A phenylalanine on a loop stood out at one side of the binding site on the target, a lipocalin-like domain-containing protein. The site also took in a loop tyrosine, a glutamate on a strand and the leucine-bearing C-terminal tail. Every structure and binding effect described here came from computation rather than experiment.

Target sequence: MKHYALILVTFLVFSCSADPKTYIEHINGYWEIEEVTLHNGEKKAYNYNDTIDYFEINDSLNGFRKKLKPNFSGTFETSKDVENIKLVLENDSLNIYYTTPFSKWKETVLLATKEQLKIVNQNKHVYLYKRYQPLDLD

Starting minibinder, 82 residues: DAFLEFLYFVLELAKNGEISIDVFKEILEEILDNPELKVDKEKIKKFLKKAPKKSISQLVLVLKRIIDFYKEYLEAQEENDQ

This is the structural model for those sequences.
Amino acid sequence: MKHYALILVTFLVFSCSADPKTYIEHINGYWEIEEVTLHNGEKKAYNYNDTIDYFEINDSLNGFRKKLKPNFSGTFETSKDVENIKLVLENDSLNIYYTTPFSKWKETVLLATKEQLKIVNQNKHVYLYKRYQPLDLD
Amino acid sequence: DAFLEFLYFVLELAKNGEISIDVFKEILEEILDNPELKVDKEKIKKFLKKAPKKSISQLVLVLKRIIDFYKEYLEAQEENDQ
Repeated sequence: MKHYALILVTFLVFSCSADPKTYIEHINGYWEIEEVTLHNGEKKAYNYNDTIDYFEINDSLNGFRKKLKPNFSGTFETSKDVENIKLVLENDSLNIYYTTPFSKWKETVLLATKEQLKIVNQNKHVYLYKRYQPLDLD
Repeated sequence: DAFLEFLYFVLELAKNGEISIDVFKEILEEILDNPELKVDKEKIKKFLKKAPKKSISQLVLVLKRIIDFYKEYLEAQEENDQ
């Protein structure tokens, strides 16, 4: 009976997609843009960034995103510009709803792990981030 | 000053993506061997060896600190030579 060996091998090759609920655990913290893929498939790589993104989300899935400028002391220069955000699980997707005094928009989390964050906007631009660890000279 | 010009050259290579992270780390370690640099070399060397996922952006911050310190050193030497 060789059927069970074939079934076992097939099962090992079949990998499940991550559950969007698991992304919530990883969004918080500091993120540096690595690459943007435009809707036409064109890619723009970012080897050096003056600023990073910071997400802070509470247990009610409300919080904010802001841009930070790191310095060598391990602190950040920041503006008062803050984007209020709410995370919503809907239709098997994790969506980020942004609100400022001037606008509202939505993005969707495609992936969030300990090391990577991938987000798509409504124009189909895909933003790939890598985890940023604040400079620690102590 | 030839050393300062070298530091700016490395900075531009890094910003333009023309240097790998491993080569950049090696160059920074050689720069830190200059005895006239009065930075905390031990803390910087420790940072360079910590976690293999340092970004080019973080190494650029370190180099900018070194450049600023070296410029202050040069300014101090000019005042003493007056």

The binder's fourth helix made most of the initial contacts, reaching target Glu32, Tyr48 and the loop carrying Phe72. Its first helix also touched target Tyr48, and its third lay against Leu135 and Leu137 in the target's tail. All mutations were made in the binder.

## Candidate 1: position 57

Aspartate went in place of Ser57, a fourth-helix residue that hydrogen-bonded to target Glu32 and the backbone of target Asn49. Once this mutation was made, the binder was predicted to bind more loosely, and the starting design remained the template for further changes. No reliable pose emerged, but a carboxylate beside Glu32 would probably be repelled, and could not donate a hydrogen bond as serine had.

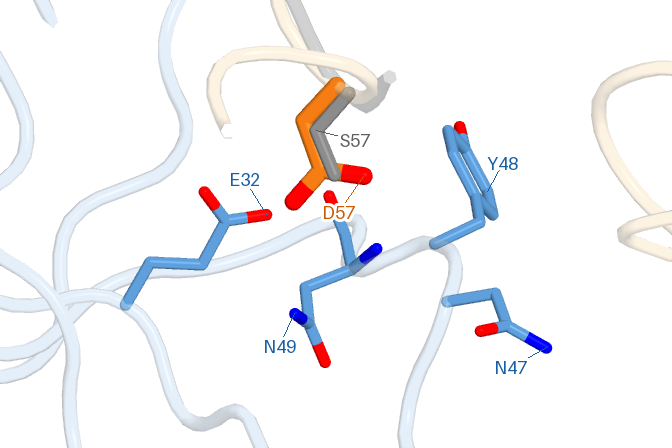
Aspartate (orange) in place of Ser57 (gray), overlaid on the earlier pose, with target Glu32, Tyr48 and Asn49 in blue. Dashes in these pictures mark polar contacts in a single prediction; a bond that most other predictions lack is treated as absent in the text.

## Candidate 2: position 61

Asparagine was put in place of Leu61, which rested against target Pro70 and Asn71 from the fourth helix. After this mutation, predicted affinity was higher, and the candidate became the template. Asn61 only grazed target Pro70 and Tyr132, but the binder shifted, bringing its Tyr8 and Leu11 onto target Phe72 as its Arg65 left that ring. The benefit may have come from this reseating more than from asparagine's own contacts.

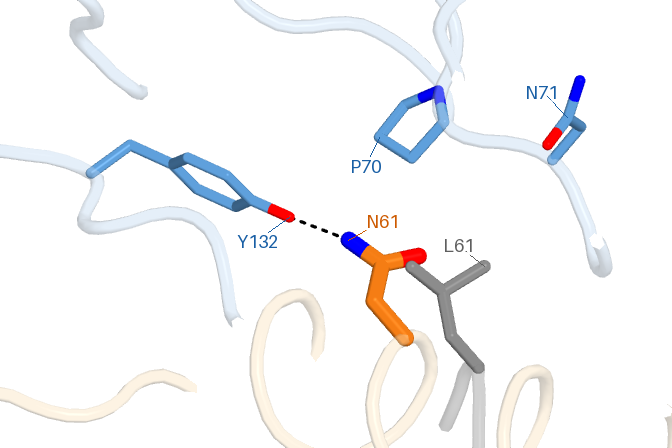
Asparagine in place of Leu61, near target Pro70, Asn71 and Tyr132.

## Candidate 3: position 15

This candidate carried isoleucine in place of Lys15, the first-helix residue lying against target Tyr48. Computed affinity turned out essentially unchanged, so the template kept lysine. Isoleucine touched the same ring, suggesting that either side chain supplied enough hydrocarbon surface.

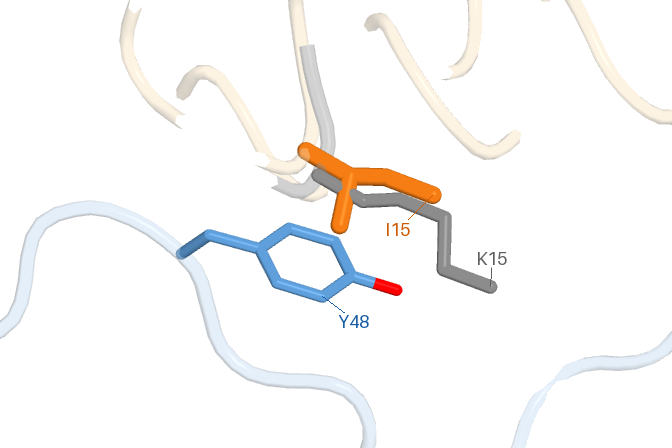
Isoleucine in place of Lys15, beside target Tyr48.

## Candidate 4: positions 47 and 56

Arginine in place of Phe47 came with leucine in place of Ile56. The third-helix phenylalanine had contacted target Gln133 and Leu135, and the fourth-helix isoleucine target Tyr48. In brief, the prediction was far worse, and both mutations were dropped. The binder could not be placed with confidence. Trading an aromatic ring for a charge beside Leu135 was a plausible cause, though neither mutation was tested alone.

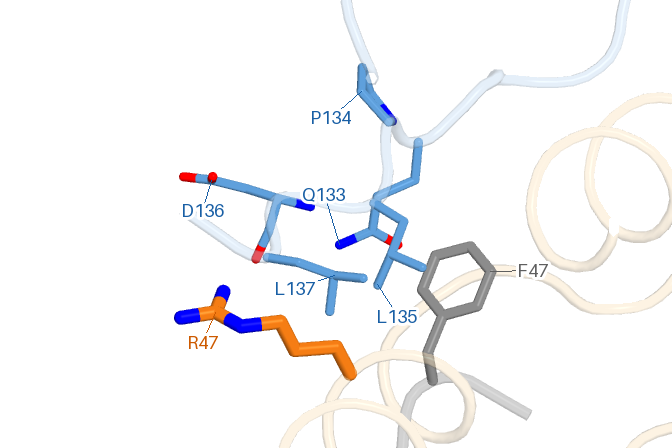
Arginine in place of Phe47, overlaid on the earlier pose along target residues Gln133 to Leu137.

## Candidate 5: positions 44 and 47

The third helix received valine in place of Ile44, which touched target Leu137, and tyrosine in place of Phe47, which touched target Gln133 and Leu135. This variant brought a predicted gain in affinity and became the template. Both residues kept those contacts, and Tyr47 added a hydrogen bond to the Gln133 backbone. That bond may have helped anchor the tail, although valine's share could not be separated.

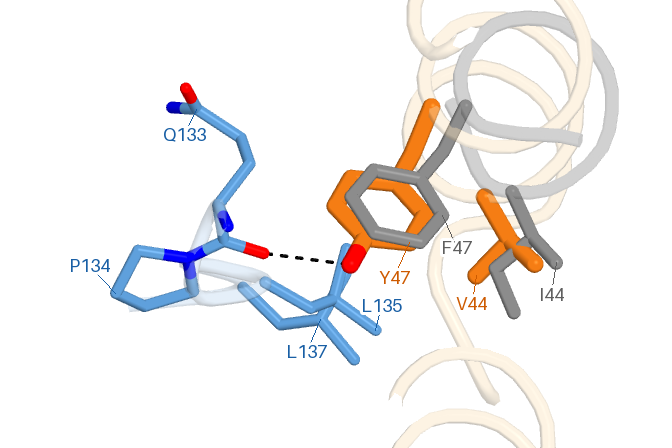
Tyrosine in place of Phe47 and valine in place of Ile44, with target Gln133, Leu135 and Leu137.

## Candidate 6: positions 47 and 57

Phenylalanine in place of Tyr47 was paired with aspartate in place of Ser57. The old residues had hydrogen-bonded to the target, tyrosine at Gln133 and serine at Glu32 and Asn49. Much weaker binding was computed, and the template stood. There was no dependable pose to inspect, but both hydroxyls were gone, and the aspartate had already been unfavorable alone.

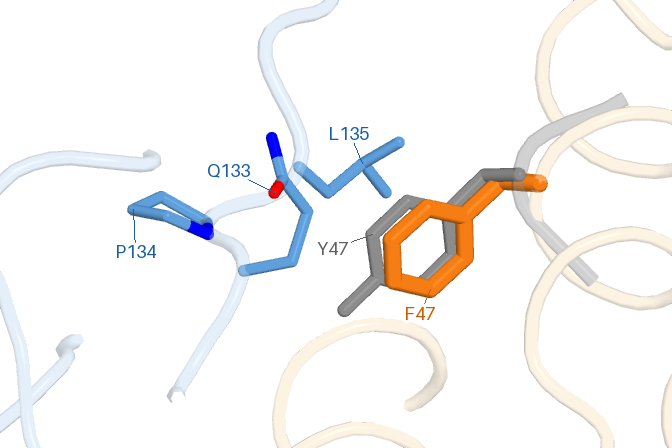
Phenylalanine in place of Tyr47, overlaid on the earlier pose beside target Gln133, Pro134 and Leu135.

## Candidate 7: position 64

Glutamine went in place of Lys64, a fourth-helix residue that hydrogen-bonded to the backbone of target Pro70 and leaned on target Phe72. With this change, the binder was expected to bind far more loosely, so lysine stayed. Gln64 kept the ring contact but lost the hydrogen bond, while binder Arg65 gave up target Phe72 and Ser73 for a salt bridge with target Asp138. A poorer grip on the Phe72 loop was the likely cost.

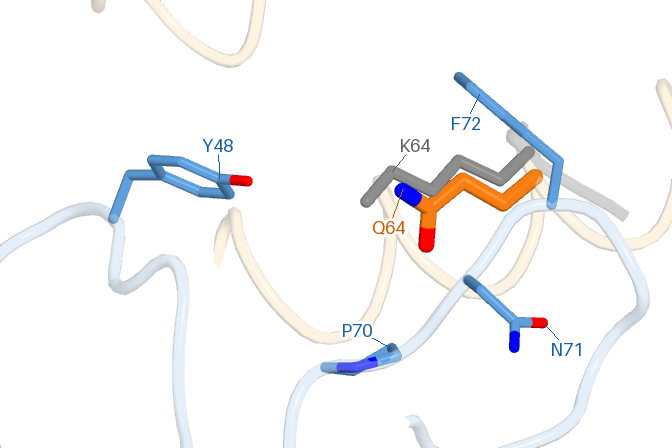
Glutamine in place of Lys64, with target Tyr48, Pro70 and Phe72.

## Candidate 8: position 15

Isoleucine in place of Lys15, still a neighbor of target Tyr48, was tried on the newer template. After the mutation, modelled affinity was about the same, and it was not carried forward. Isoleucine again met Tyr48, and a new hydrogen bond from binder Arg65 to the backbone of target Ser73 brought no evident benefit.

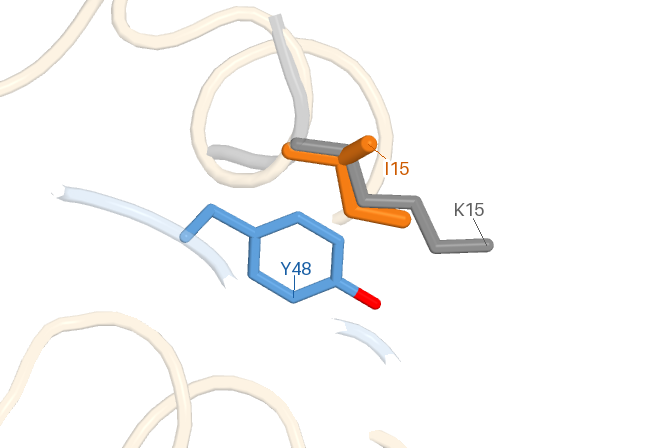
Isoleucine in place of Lys15, next to target Tyr48.

## Candidate 9: positions 47, 56 and 68

This candidate combined glutamine in place of Tyr47, leucine in place of Ile56 and glutamate in place of Asp68 on the fourth helix. The old residues had touched the target's tail, Tyr48 and Phe72, respectively. Predicted affinity turned out much lower, and none was kept. With no trustworthy pose, the cause remained unclear. Like candidate 4, this one both removed the ring at position 47 and put leucine at 56.

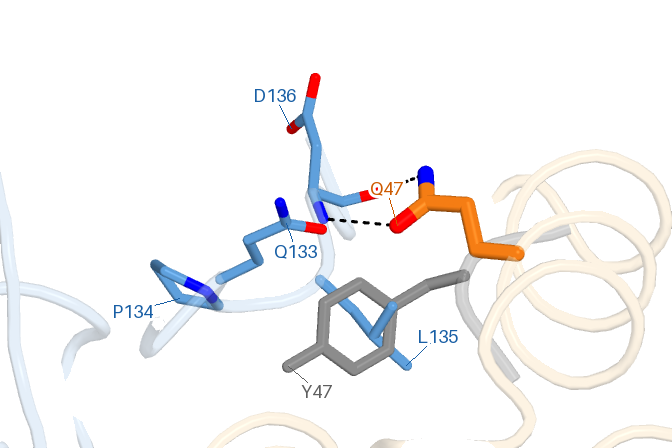
Glutamine in place of Tyr47, with target residues Gln133 to Asp136.

## Candidate 10: positions 61 and 62

Leucine returned in place of Asn61, together with isoleucine in place of neighboring Val62. Asparagine had brushed target Pro70, Asn71, Tyr132 and Leu135, and valine had sat against Leu135. The computed verdict was far worse, leaving the template unchanged. Leu61 pressed against target Pro70, Asn71 and Leu135, and Ile62 met Leu137. However, binder Leu11 left target Phe72, binder Ile56 left target Tyr48, and binder Tyr47 lost its hydrogen bond. Closer local packing apparently disturbed the wider fit.

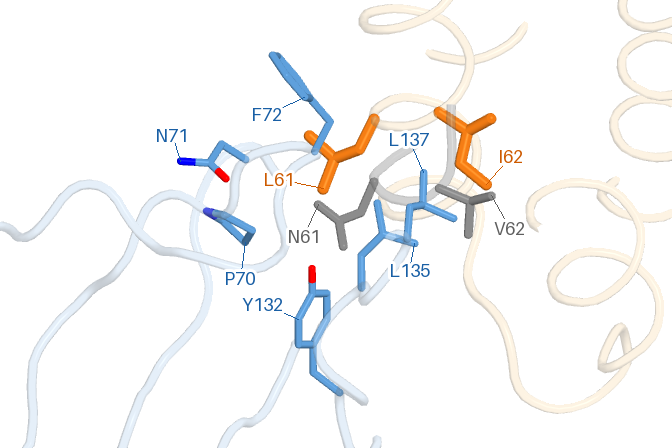
Leucine in place of Asn61 and isoleucine in place of Val62, with target Pro70, Asn71, Leu135 and Leu137.

## Candidate 11: position 64

Tyrosine was put in place of Lys64, the partner of target Pro70 and Phe72. The variant gave a predicted loss of affinity and was set aside. Tyr64 lay against target Pro70, Asn71 and Phe72, but this broader contact seemingly did not make up for lysine's hydrogen bond to the backbone.

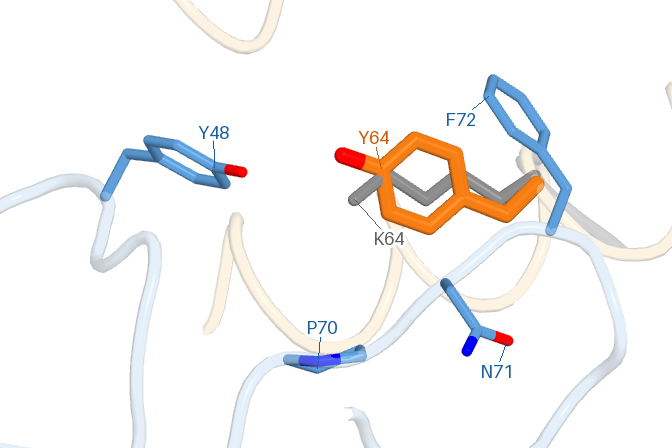
Tyrosine in place of Lys64, with target Pro70, Asn71 and Phe72.

## Candidate 12: positions 15, 64 and 68

Isoleucine in place of Lys15, glutamine in place of Lys64 and serine in place of Asp68 arrived together. Lys15 had touched target Tyr48, the other two target Phe72, and Lys64 had also bonded to target Pro70. Tighter binding was computed, and all three entered the template.

The ring contacts persisted, and binder Asn61 gained a hydrogen bond to the backbone of target Asn71. Alone, the isoleucine had been neutral and the glutamine very unfavorable, so context mattered. Positions 64 and 68 lay one helical turn apart, and perhaps losing lysine was tolerable once the nearby negative charge went too. Serine was never tested by itself.

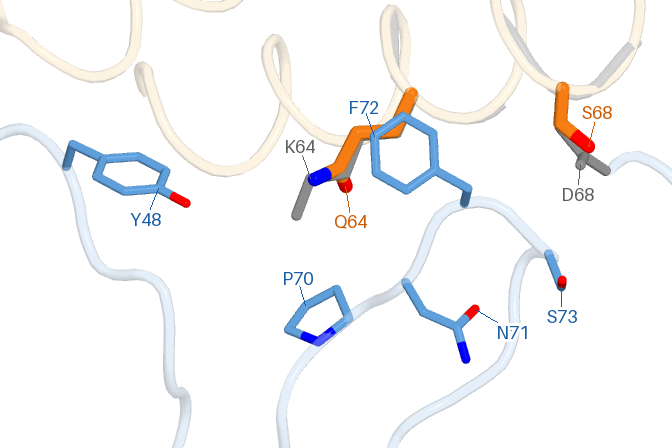
Glutamine in place of Lys64 and serine in place of Asp68, with target Tyr48 and Pro70 to Ser73.

## Candidate 13: position 64

Isoleucine went in place of Gln64, which rested on target Phe72. Once it was introduced, the binder was predicted to hold the target much more loosely, and glutamine was retained. Ile64 still met the ring, but binder Asn61 switched its hydrogen bond from target Asn71 to Tyr132, and binder Arg65 left target Ser73. A side chain branched near the backbone may have seated the helix less well against this loop.

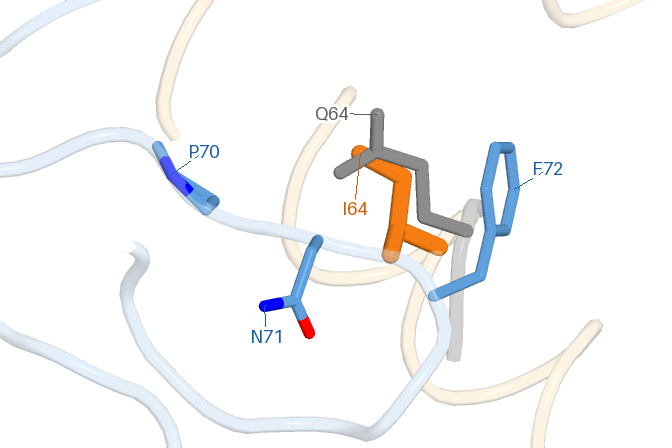
Isoleucine in place of Gln64, with target Pro70, Asn71 and Phe72.

## Candidate 14: positions 57 and 65

Lysine in place of Ser57 accompanied histidine in place of Arg65. Serine had bonded to target Glu32 and Asn49, while arginine had bonded to the target's Phe72 backbone and touched its Ser73, Gly74 and Leu137. After these mutations, expected affinity was far lower, and neither was kept. Modelling gave no convincing pose. Lysine may have been too long for serine's niche despite complementing Glu32 in charge, or histidine too short to replace arginine.

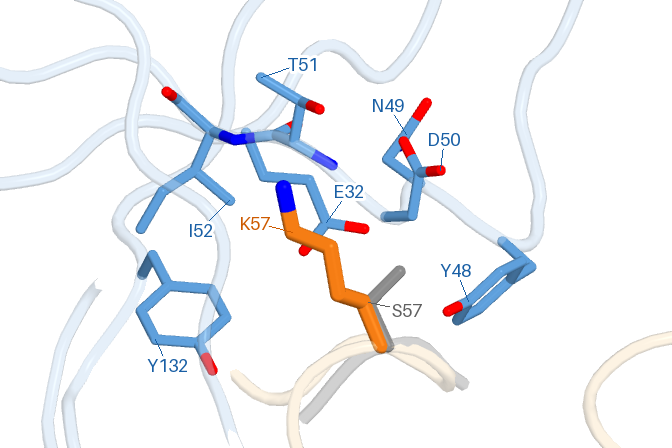
Lysine in place of Ser57, overlaid on the earlier pose among target Glu32, Tyr48, Asn49 and Tyr132.

## Candidate 15: positions 54 and 64

Isoleucine in place of Lys54, a loop residue hydrogen-bonded to target Gln133, came with threonine in place of Gln64, which touched target Phe72. Computed affinity turned out much lower, so the template stood. Ile54 lost that bond and merely skimmed target Lys130. Thr64 stayed on Phe72, but binder Asn61 and Arg65 traded their hydrogen bonds to that loop for others. Threonine branches like isoleucine, so this may have echoed candidate 13, though either mutation could have been responsible.

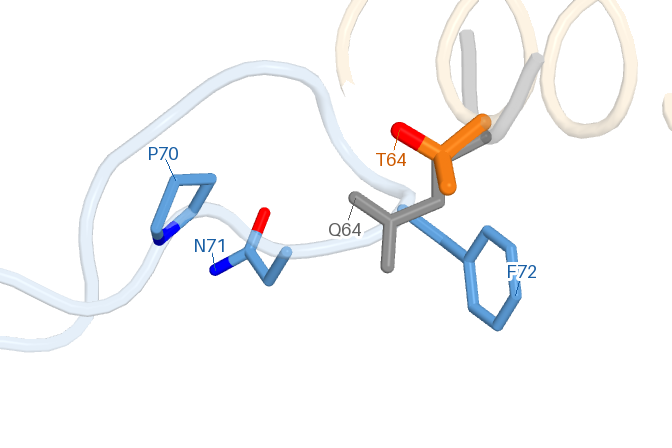
Threonine in place of Gln64, with target Pro70, Asn71 and Phe72.

## Candidate 16: position 39

Isoleucine was put in place of Val39, a loop residue that scarcely reached target Leu137. In a word, the prediction was better, and the mutation was kept. Ile39 now settled against Leu137, while binder Arg65 left that leucine and binder Ile56 gained contact with target Asn47. The extra carbon probably closed a small hydrophobic gap.

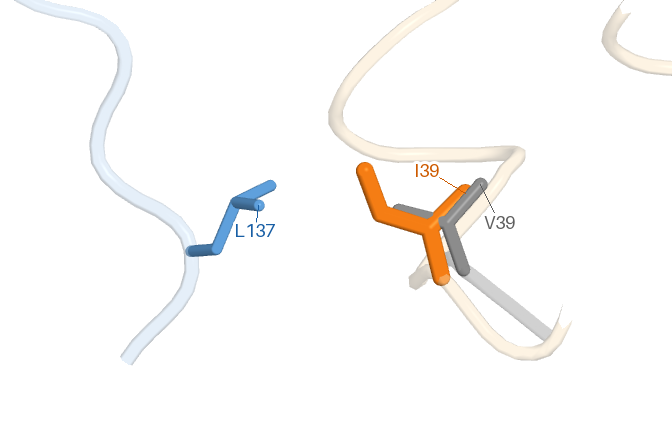
Isoleucine in place of Val39, beside target Leu137.

## What the predictions favored

Candidate 16 was the best design overall, with a confidently modelled interface and far better predicted binding than the start. It carried Ile15, Ile39, Val44, Tyr47, Asn61, Gln64 and Ser68 as its mutations.

Final sequence: DAFLEFLYFVLELAINGEISIDVFKEILEEILDNPELKIDKEKVKKYLKKAPKKSISQLVNVLQRIISFYKEYLEAQEENDQ

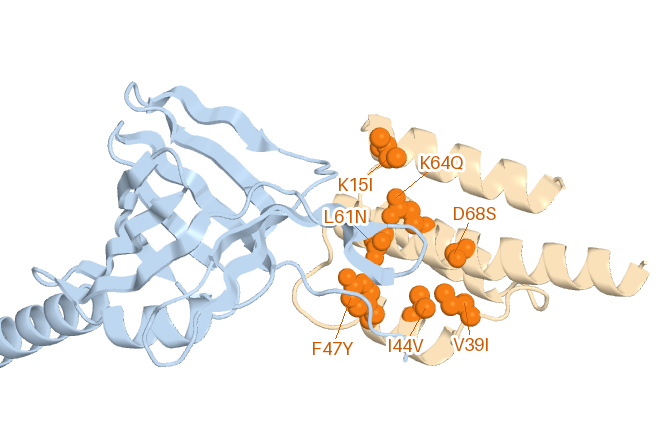
The final complex, with the target pale blue, the binder pale orange and side chains that differ from the start as orange spheres.

Facing target Glu32 and Asn49, the predictions favored a small hydrogen-bonding residue, serine, at binder position 57. Along the target's tail, they favored isoleucine at 39 against Leu137, and designs with tyrosine at 47, which offered both a ring for Leu135 and a hydroxyl for the Gln133 backbone. Target Tyr48 accepted either lysine or isoleucine at binder position 15.

At the target's Phe72 loop, the preferred binder set was polar: Asn61 and Arg65 bonded to the backbone, while Gln64 and Ser68, introduced together, joined Leu11 against the ring. The predictions argued against aspartate at 57, leucine at 61, tyrosine or isoleucine at 64, and glutamine at 64 on its own. Less certainly, because other mutations came with them, they also discouraged lysine at 57, leucine at 56, threonine at 64 and loss of the aromatic ring at 47.